Reading a Nanobody Interface on a Thioredoxin-Family Protein, One Replacement at a Time

The target is a thiol-disulfide isomerase/thioredoxin protein from the Terrabacteria group, and the binder is a nanobody, a single antibody domain that grips mainly with three loops, CDR1 to CDR3. All structures and binding outcomes described here come from a structure prediction model; none was measured in the laboratory.

Target sequence: MNTQPSDRHRLPVHGEMPSFTRATGWLNSLPLTAEGLRGKVVLVNFWTYTCINWMRQLPYLRAWAARYTNQGLVVVGVHTPEFGFEADLDNVVRAVRELKVEYPVAIDSDYATWSAFGNHYWPALYFGDADGLIRQRHFGEGKYEVSEQVIQYLLTEGGSTEVKSSGVV

Starting nanobody sequence: EVQLVESGGGLVQPGGSLRLSCAASGYDISENPVGWYRQAPGKGREFVAAIIFNGMTFYADSVKGRFTISRDNSKNTVYLQMNSLRAEDTAVYYCAAKSEGGRGSEYWGQGTQVTVSS

Folding the sequences together gives this model.
């Protein structure tokens, strides 16, 4: 191992983060590409506007977007409907405005992005590092302190342009 | 177990009004969405209206301005006020709730018939 034997990566790699190329529309942003997201920490949130568990999560998503965007965090809400009326784009637009969702939203009414991530839950969080690798997953509401610590860790890891070979080998 | 019981249907003349009720048990309507759907003869089930946790309401274009969804959280009951009824509104009306057990599954009531006829 390198320096500090316990300095191995603290967060495992769960695989490569799928791109959003299959999104059928975007709110609050132009389409986000894998190239455009490289170098950023990407927090992906699967949600639907009827879900109270997501509504309880929303204040944290909003706060993290506000606090960490200038440090390289991008929050992407992937709206995947549970009921048919939730798939109507006008209804999603109204919900985004009323609930004051200001971070980018990818429309996933055909479940393509959901399936690419292998997701099964509302709400769900996927934490992508600067290299586009999934480093943490969280399902359901709660554990917000842990999630914020993951964001901070990944931002520090990705913001270092001086990733040095530690002198310890 | 989730149970939904619709009531208030009947026969009404064009231009008339009806108020439907959906009494829920095992399902907290103050936190979870409730929708109204309808099925006319020879057609599939069609979305009519929904109300969600924060009181936001959603309507099909065909009923906007004529139908109003509302709820009474203390009675765990959702209402559909239907005004200016037309022959095209003739259908069985169902309320629907989310299934706890799976993606895309819904609980349905037995339905209540609304017939608009001169």
């Amino acid at each position: 191992m390198n320096t500090q034997p316990s300095d191995r990566h603290r967060l495992p790699v769960h695989g490569e983060m799928p791109s959003f190329t299959r999104a059928t529309g975007w709110l609050n942003s132009l389409p986000l590409t894998a190239e455009g997201l490289r170098g950023k920490v990407v927090l992906v949130n699967f949600w639907t506007y009827t879900c109270i568990n997501w509504m309880r999560q929303l204040p944290y998503l909003r706060a993290w977007a506000a606090r960490y965007t200038n440090q390289g965090l991008v929050v992407v809400g992937v709206h995947t409907p549970e009921f048919g009326f939730e798939a109507d784009l006008d209804n999603v637009v109204r919900a985004v405005r009323e609930l004051k969702v200001e971070y980018p939203v990818a429309i996933d009414s055909d479940y393509a992005t959901w399936s690419a991530f292998g997701n099964h839950y509302w709400p769900a969080l996927y934490f992508g590092d600067a290299d586009g690798l999934i480093r943490q997953r969280h399902f359901g509401e709660g554990k917000y302190e842990v999630s914020e610590q993951v964001i901070q860790y990944l931002l520090t890891e990705g913001g270092s342009t001086e990733v040095k070979s530690s002198g310890v080998v | 177990e989730v149970q939904l019981v619709e009531s208030g249907g009947g026969l009404v003349q064009p231009g008339g009004s009806l108020r439907l009720s959906c009494a829920a048990s095992g399902y907290d309507i103050s936190e979870n969405p409730v929708g109204w759907y309808r099925q006319a003869p020879g057609k599939g089930r069609e979305f009519v209206a929904a109300i969600i946790f924060n009181g936001m309401t959603f309507y099909a274009d065909s009923v906007k301005g004529r139908f109003t969804i509302s709820r009474d959280n203390s009675k765990n009951t959702v209402y559909l006020q239907m005004n200016s009824l037309r022959a095209e509104d003739t259908a069985v009306y169902y309320c629907a709730a989310k299934s706890e057990g799976g993606r895309g599954s819904e609980y349905w009531g037995q339905g209540t018939q609304v017939t608009v006829s001169s």

Residues are numbered sequentially along each chain as shown. In the starting pose, CDR2 covers the middle of the site. Its Phe53 sits among target residues Thr50, Cys51, Ile52, Met55 and Leu99, while Met56 rests on Arg94 and Glu98, and Phe58 reaches Tyr49, Phe85 and Asn91. Charged pairs flank this patch: Glu31 in CDR1 with target Arg56, and Lys98 in CDR3 with target Glu82. Further along CDR3, Arg103 meets target Tyr111 and Trp122, and Glu106 lies against Phe83. Each candidate below changes the best design so far, called the incumbent.

1. What happens if Phe53, in the middle of CDR2, becomes Leu? This candidate comes out far behind in the prediction, and the incumbent stays. Phe53 touches five target residues, from Thr50 to Leu99. With Leu the model settles on no reliable pose, so the new contacts can't be read. One likely reason is that Leu is smaller and lacks the aromatic ring.

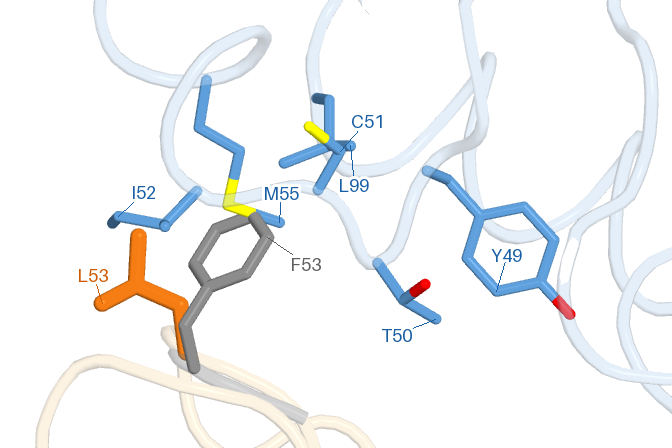
Binder Phe53 to Leu near target Tyr49, Thr50, Cys51, Ile52, Met55 and Leu99, with the old side chain gray, the new one orange and the target blue. Here and below, any dashes link polar atoms that lie close in one sampled model; the text follows the consensus of the predictions, so the two can differ.

2. Does CDR3 gain anything from a large aromatic residue at its start, with Ser99 to Tyr? Predicted binding is essentially unchanged, so the incumbent is kept. Ser99 has no lasting contact with the target, and neither does Tyr99. A side chain that finds no partner probably has little to offer, whatever its size.

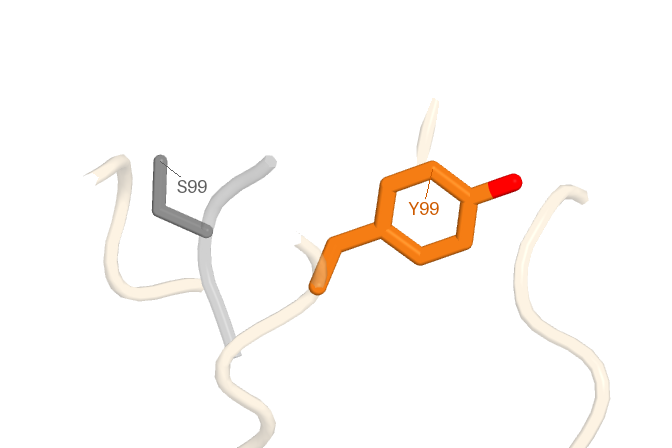
Binder Ser99 to Tyr, with the old binder laid onto the new pose and no target residue close enough to be drawn.

3. Can CDR2 take two larger side chains at once, Ile52 to Phe and Asn54 to Arg? Predicted binding is much weaker, and the incumbent holds its place. Ile52 lies against target Thr50, and Asn54 only grazes Leu99. The model finds no dependable pose for the pair. Added bulk may be hard to fit here, but the two replacements came together, so neither can be singled out.

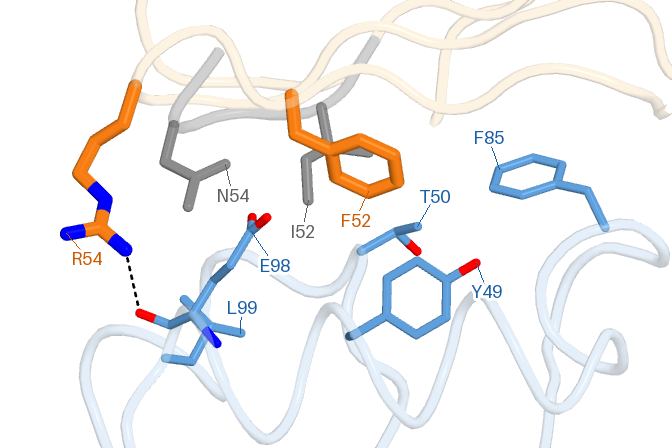
Binder Ile52 to Phe and Asn54 to Arg near target Tyr49, Thr50, Phe85, Glu98 and Leu99.

4. What if Glu106, late in CDR3, gives up its charge and becomes Gln? This candidate is predicted to bind better and becomes the incumbent. Both residues rest against target Phe83, so the contact itself stays the same. A neutral side chain plausibly suits a greasy aromatic neighbor better than a negatively charged one.

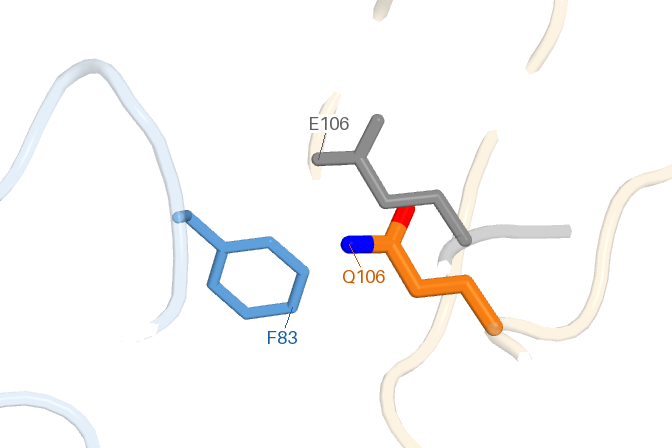
Binder Glu106 to Gln beside target Phe83.

5. How much does CDR2 depend on Met56, tested here as Met56 to Ser? By the score this candidate is far inferior, and the incumbent remains. Met56 lies along target Arg94 and Glu98; Ser56 only brushes the same two residues. Ser is short and polar, so it probably can't replace the surface that the long Met side chain covers.

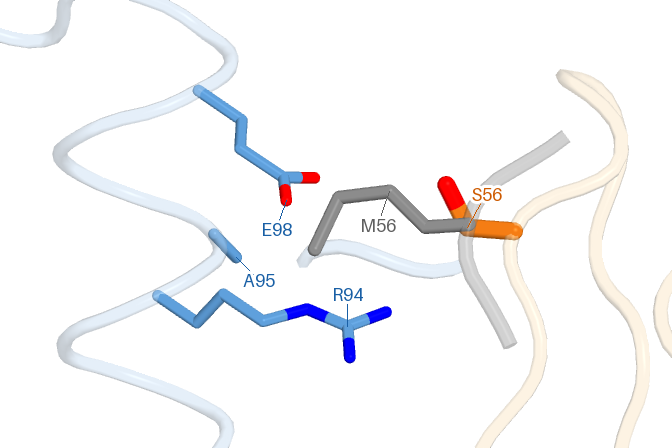
Binder Met56 to Ser near target Arg94, Ala95 and Glu98.

6. Can a small polar residue in CDR3, Gly101 to Ser, go along with a return from Gln106 to Glu? The candidate comes out behind in the prediction, leaving the incumbent in place. Position 101 has no steady target contact before or after, and residue 106 stays against target Phe83. The returning charge beside that ring may be unhelpful, though the contacts can't separate the two replacements.

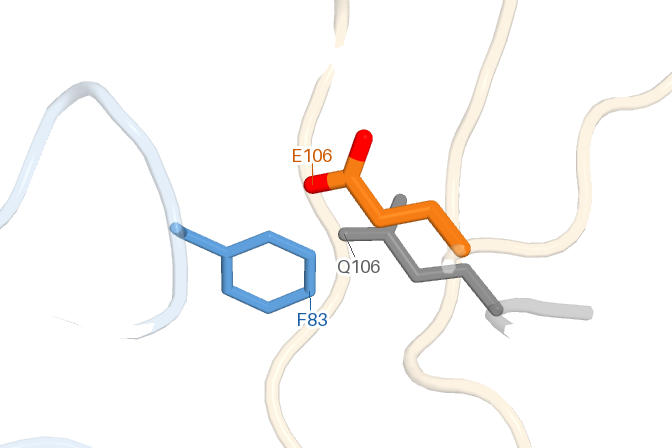
Binder Gln106 to Glu beside target Phe83.

7. Does the same return, Gln106 to Glu, fare differently when paired with Asn32 to His in CDR1? Predicted binding is reduced, and the incumbent stands. Residue 32 makes only a glancing contact with target Ile52 either way. Glu106 loses its hold on Phe83, and nearby Lys98 trades its salt bridge with target Glu82 for a hydrogen bond to that residue's backbone. Again a charge next to an aromatic ring is a reasonable suspect, but the pairing leaves the cause open.

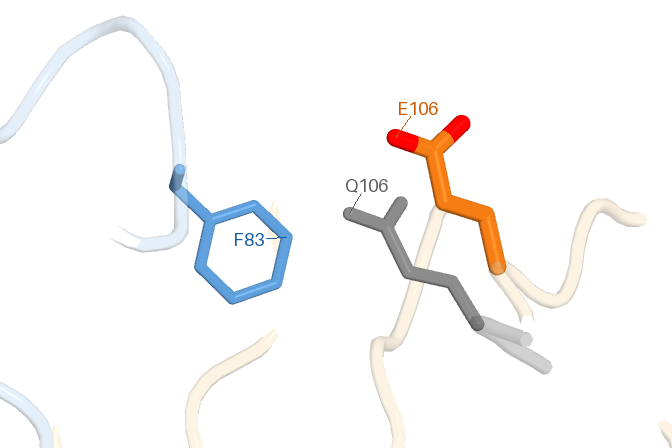
Binder Gln106 to Glu beside target Phe83, in the candidate that also carries Asn32 to His.

8. What does a long, positively charged side chain do in CDR3, with Gly101 to Arg? This candidate is superior by the score and becomes the incumbent. Yet neither Gly101 nor Arg101 has a steady contact with the target. The contacts don't explain the gain, so the result is better remembered than rationalized.

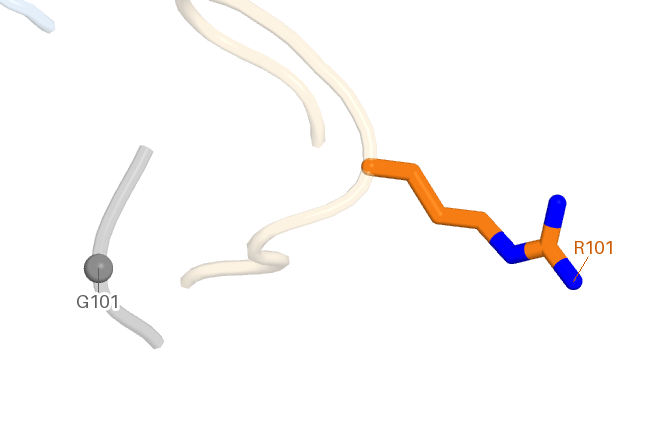
Binder Gly101 to Arg, with the old binder laid onto the new pose and no target residue close enough to be drawn.

9. What if two loops change together, Phe53 to Tyr in CDR2 and Gln106 to Trp in CDR3? Predicted binding is stronger, and this design is carried forward as the incumbent. Tyr53 keeps target Thr50, Ile52 and Met55, gives up Cys51 and Leu99, and its side chain gains a hydrogen bond to the backbone of Tyr49. Trp106 holds Phe83 and adds Phe85. Both changes look favorable, an aromatic ring with a polar tip and a broader aromatic surface, but this candidate alone can't divide the credit.

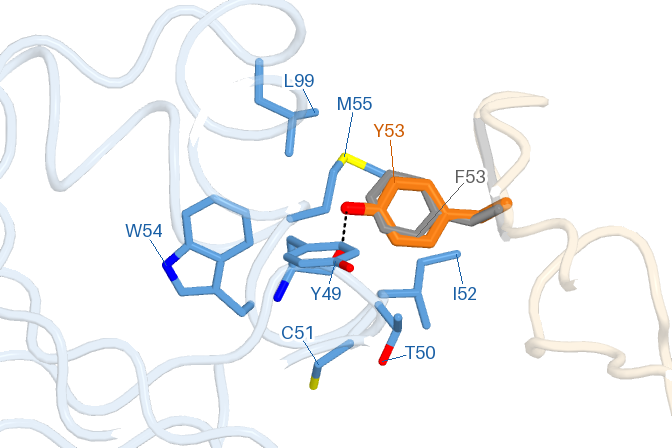
Binder Phe53 to Tyr near target Tyr49, Thr50, Cys51, Ile52, Trp54, Met55 and Leu99.

10. Can CDR2 go back from Tyr53 to Phe while Met56 becomes Arg? This one is predicted to bind far worse, so the incumbent is retained. Phe53 keeps Thr50, Ile52 and Met55 but loses the hydrogen bond to Tyr49. Arg56 forms a salt bridge with target Glu98, yet it also sits close to target Arg94. Repulsion between like charges may outweigh the new attraction, although the lost hydrogen bond could contribute too.

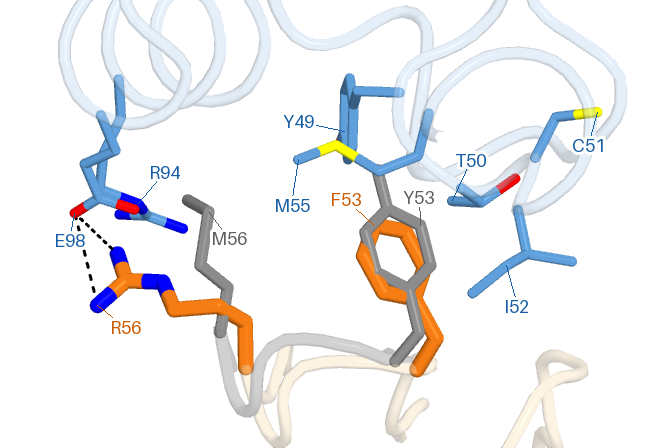
Binder Tyr53 to Phe and Met56 to Arg near target Tyr49, Thr50, Cys51, Ile52, Met55, Arg94 and Glu98.

11. Would a greasy but non-aromatic side chain serve at the same spot, with Tyr53 to Ile? Predicted binding drops sharply, and the incumbent is unchanged. Ile53 still touches target Ile52 and Met55, but the contact with Thr50 and the hydrogen bond to the backbone of Tyr49 are gone. Ile has neither a ring nor a polar group, which probably leaves this part of the site poorly filled.

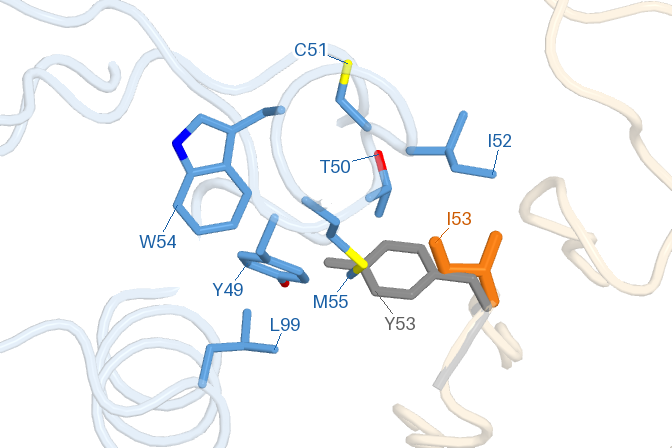
Binder Tyr53 to Ile near target Tyr49, Thr50, Cys51, Ile52, Trp54, Met55 and Leu99.

12. Is any aromatic residue enough late in CDR3, or does size count, with Trp106 to Phe? The candidate is inferior by the score, and the incumbent stays. Trp106 spans target Phe83 and Phe85, whereas Phe106 reaches only Phe83. The smaller ring likely covers less of this aromatic patch.

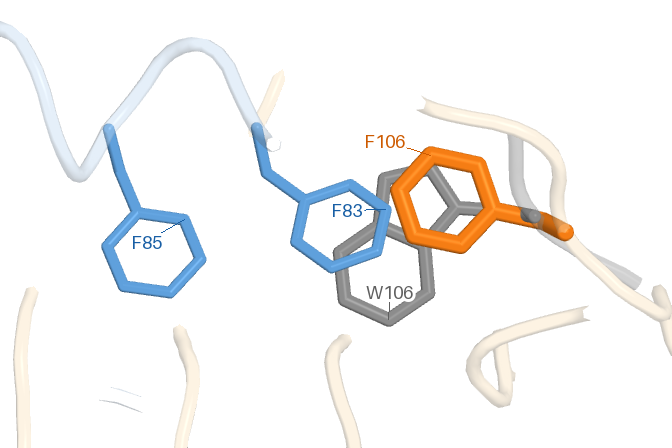
Binder Trp106 to Phe near target Phe83 and Phe85.

13. Can the middle of CDR3 tolerate a reversed charge and a bulkier neighbor, with Arg103 to Glu and Gly104 to Thr? It falls far behind in the prediction, and the incumbent keeps its place. Arg103 lies against target Trp122, while Glu103 only skims His120 and Trp122. Gly104 had slight contact with Glu82 and Phe83, and Thr104 has none that lasts. Losing the long Arg side chain probably hurts, but the two replacements can't be told apart.

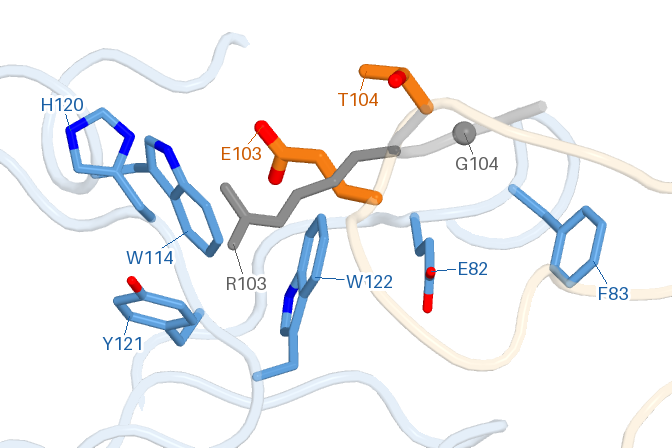
Binder Arg103 to Glu and Gly104 to Thr near target Glu82, Phe83, Trp114, His120, Tyr121 and Trp122.

14. What does Gly104 to Gln do by itself, with Arg103 left in place? Predicted binding is much reduced, so the incumbent carries on. Gln104 does gain contacts, with target Glu82 and Trp122, but Arg103 loses its own contact with Trp122. The added side chain may be displacing a more useful neighbor.

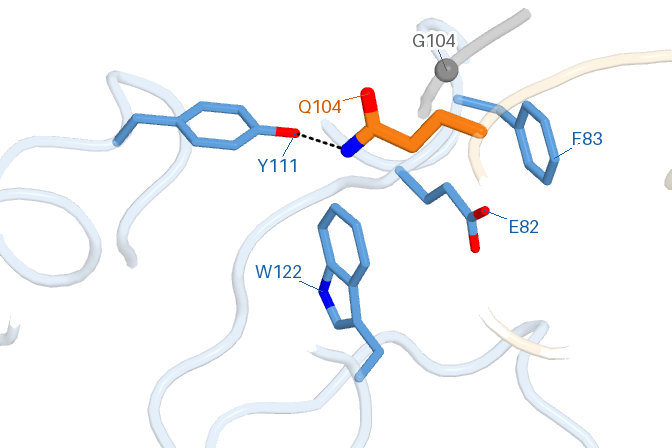
Binder Gly104 to Gln near target Glu82, Phe83, Tyr111 and Trp122.

15. And if the same glycine becomes a compact, rigid residue, Gly104 to Pro? Predicted binding is weaker, and the incumbent remains. Pro104 settles against target Glu82, where Gly104 made only light contact with Glu82 and Phe83. The extra contact doesn't pay off, perhaps because Pro restricts a backbone that Gly leaves flexible.

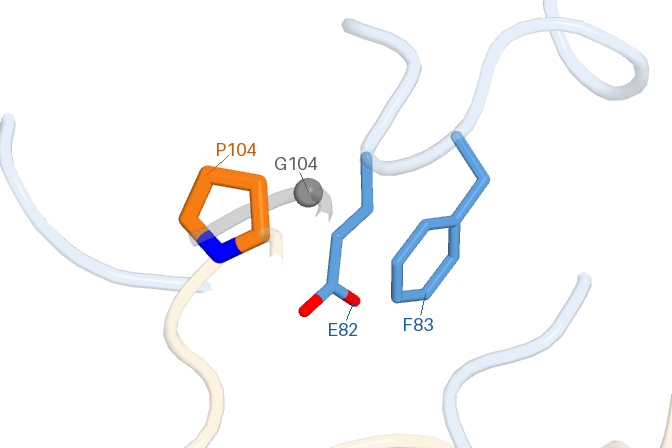
Binder Gly104 to Pro near target Glu82 and Phe83.

The best design overall is therefore the one from the ninth candidate. It differs from the start by Phe53 to Tyr, Gly101 to Arg and Glu106 to Trp, and its predicted binding is far stronger than the starting design's.

Final nanobody sequence: EVQLVESGGGLVQPGGSLRLSCAASGYDISENPVGWYRQAPGKGREFVAAIIYNGMTFYADSVKGRFTISRDNSKNTVYLQMNSLRAEDTAVYYCAAKSERGRGSWYWGQGTQVTVSS

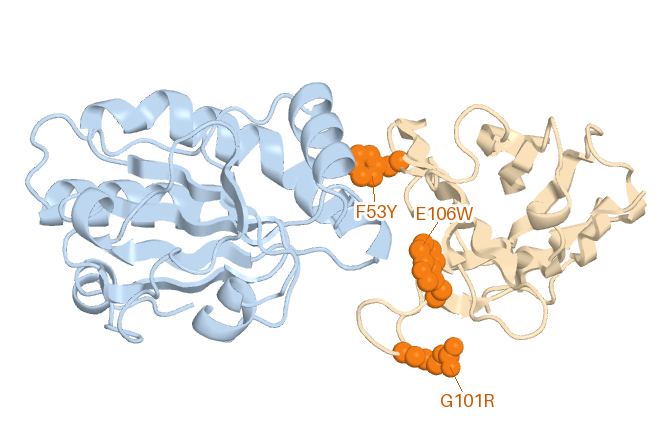
The whole final complex, with the target pale blue, the binder pale orange and the side chains that differ from the start shown as orange spheres.

What does this target want from a binder? The predictions favor an aromatic side chain at position 53, in the middle of CDR2. Leu and Ile both fare far worse there, and Tyr can add a hydrogen bond to the backbone of target Tyr49, though its advantage over Phe was never tested alone. Position 56 favors a long, uncharged side chain such as Met along target Arg94 and Glu98. Ser is too small, and Arg, tried only alongside another change, brings a positive charge close to Arg94.

At position 106, facing target Phe83 and Phe85, the predictions favor a neutral side chain over Glu, and Trp over the smaller Phe. Position 104 is best left as Gly, since both single replacements lose ground even while gaining contacts. Arg103 appears worth keeping against target Trp122, though its one replacement came with a second change. Arg at position 101 helps for reasons the contacts don't show.

The things to avoid are a negative charge beside Phe83, a non-aromatic residue at position 53, and extra bulk at position 104. More contacts do not by themselves mean better predicted binding.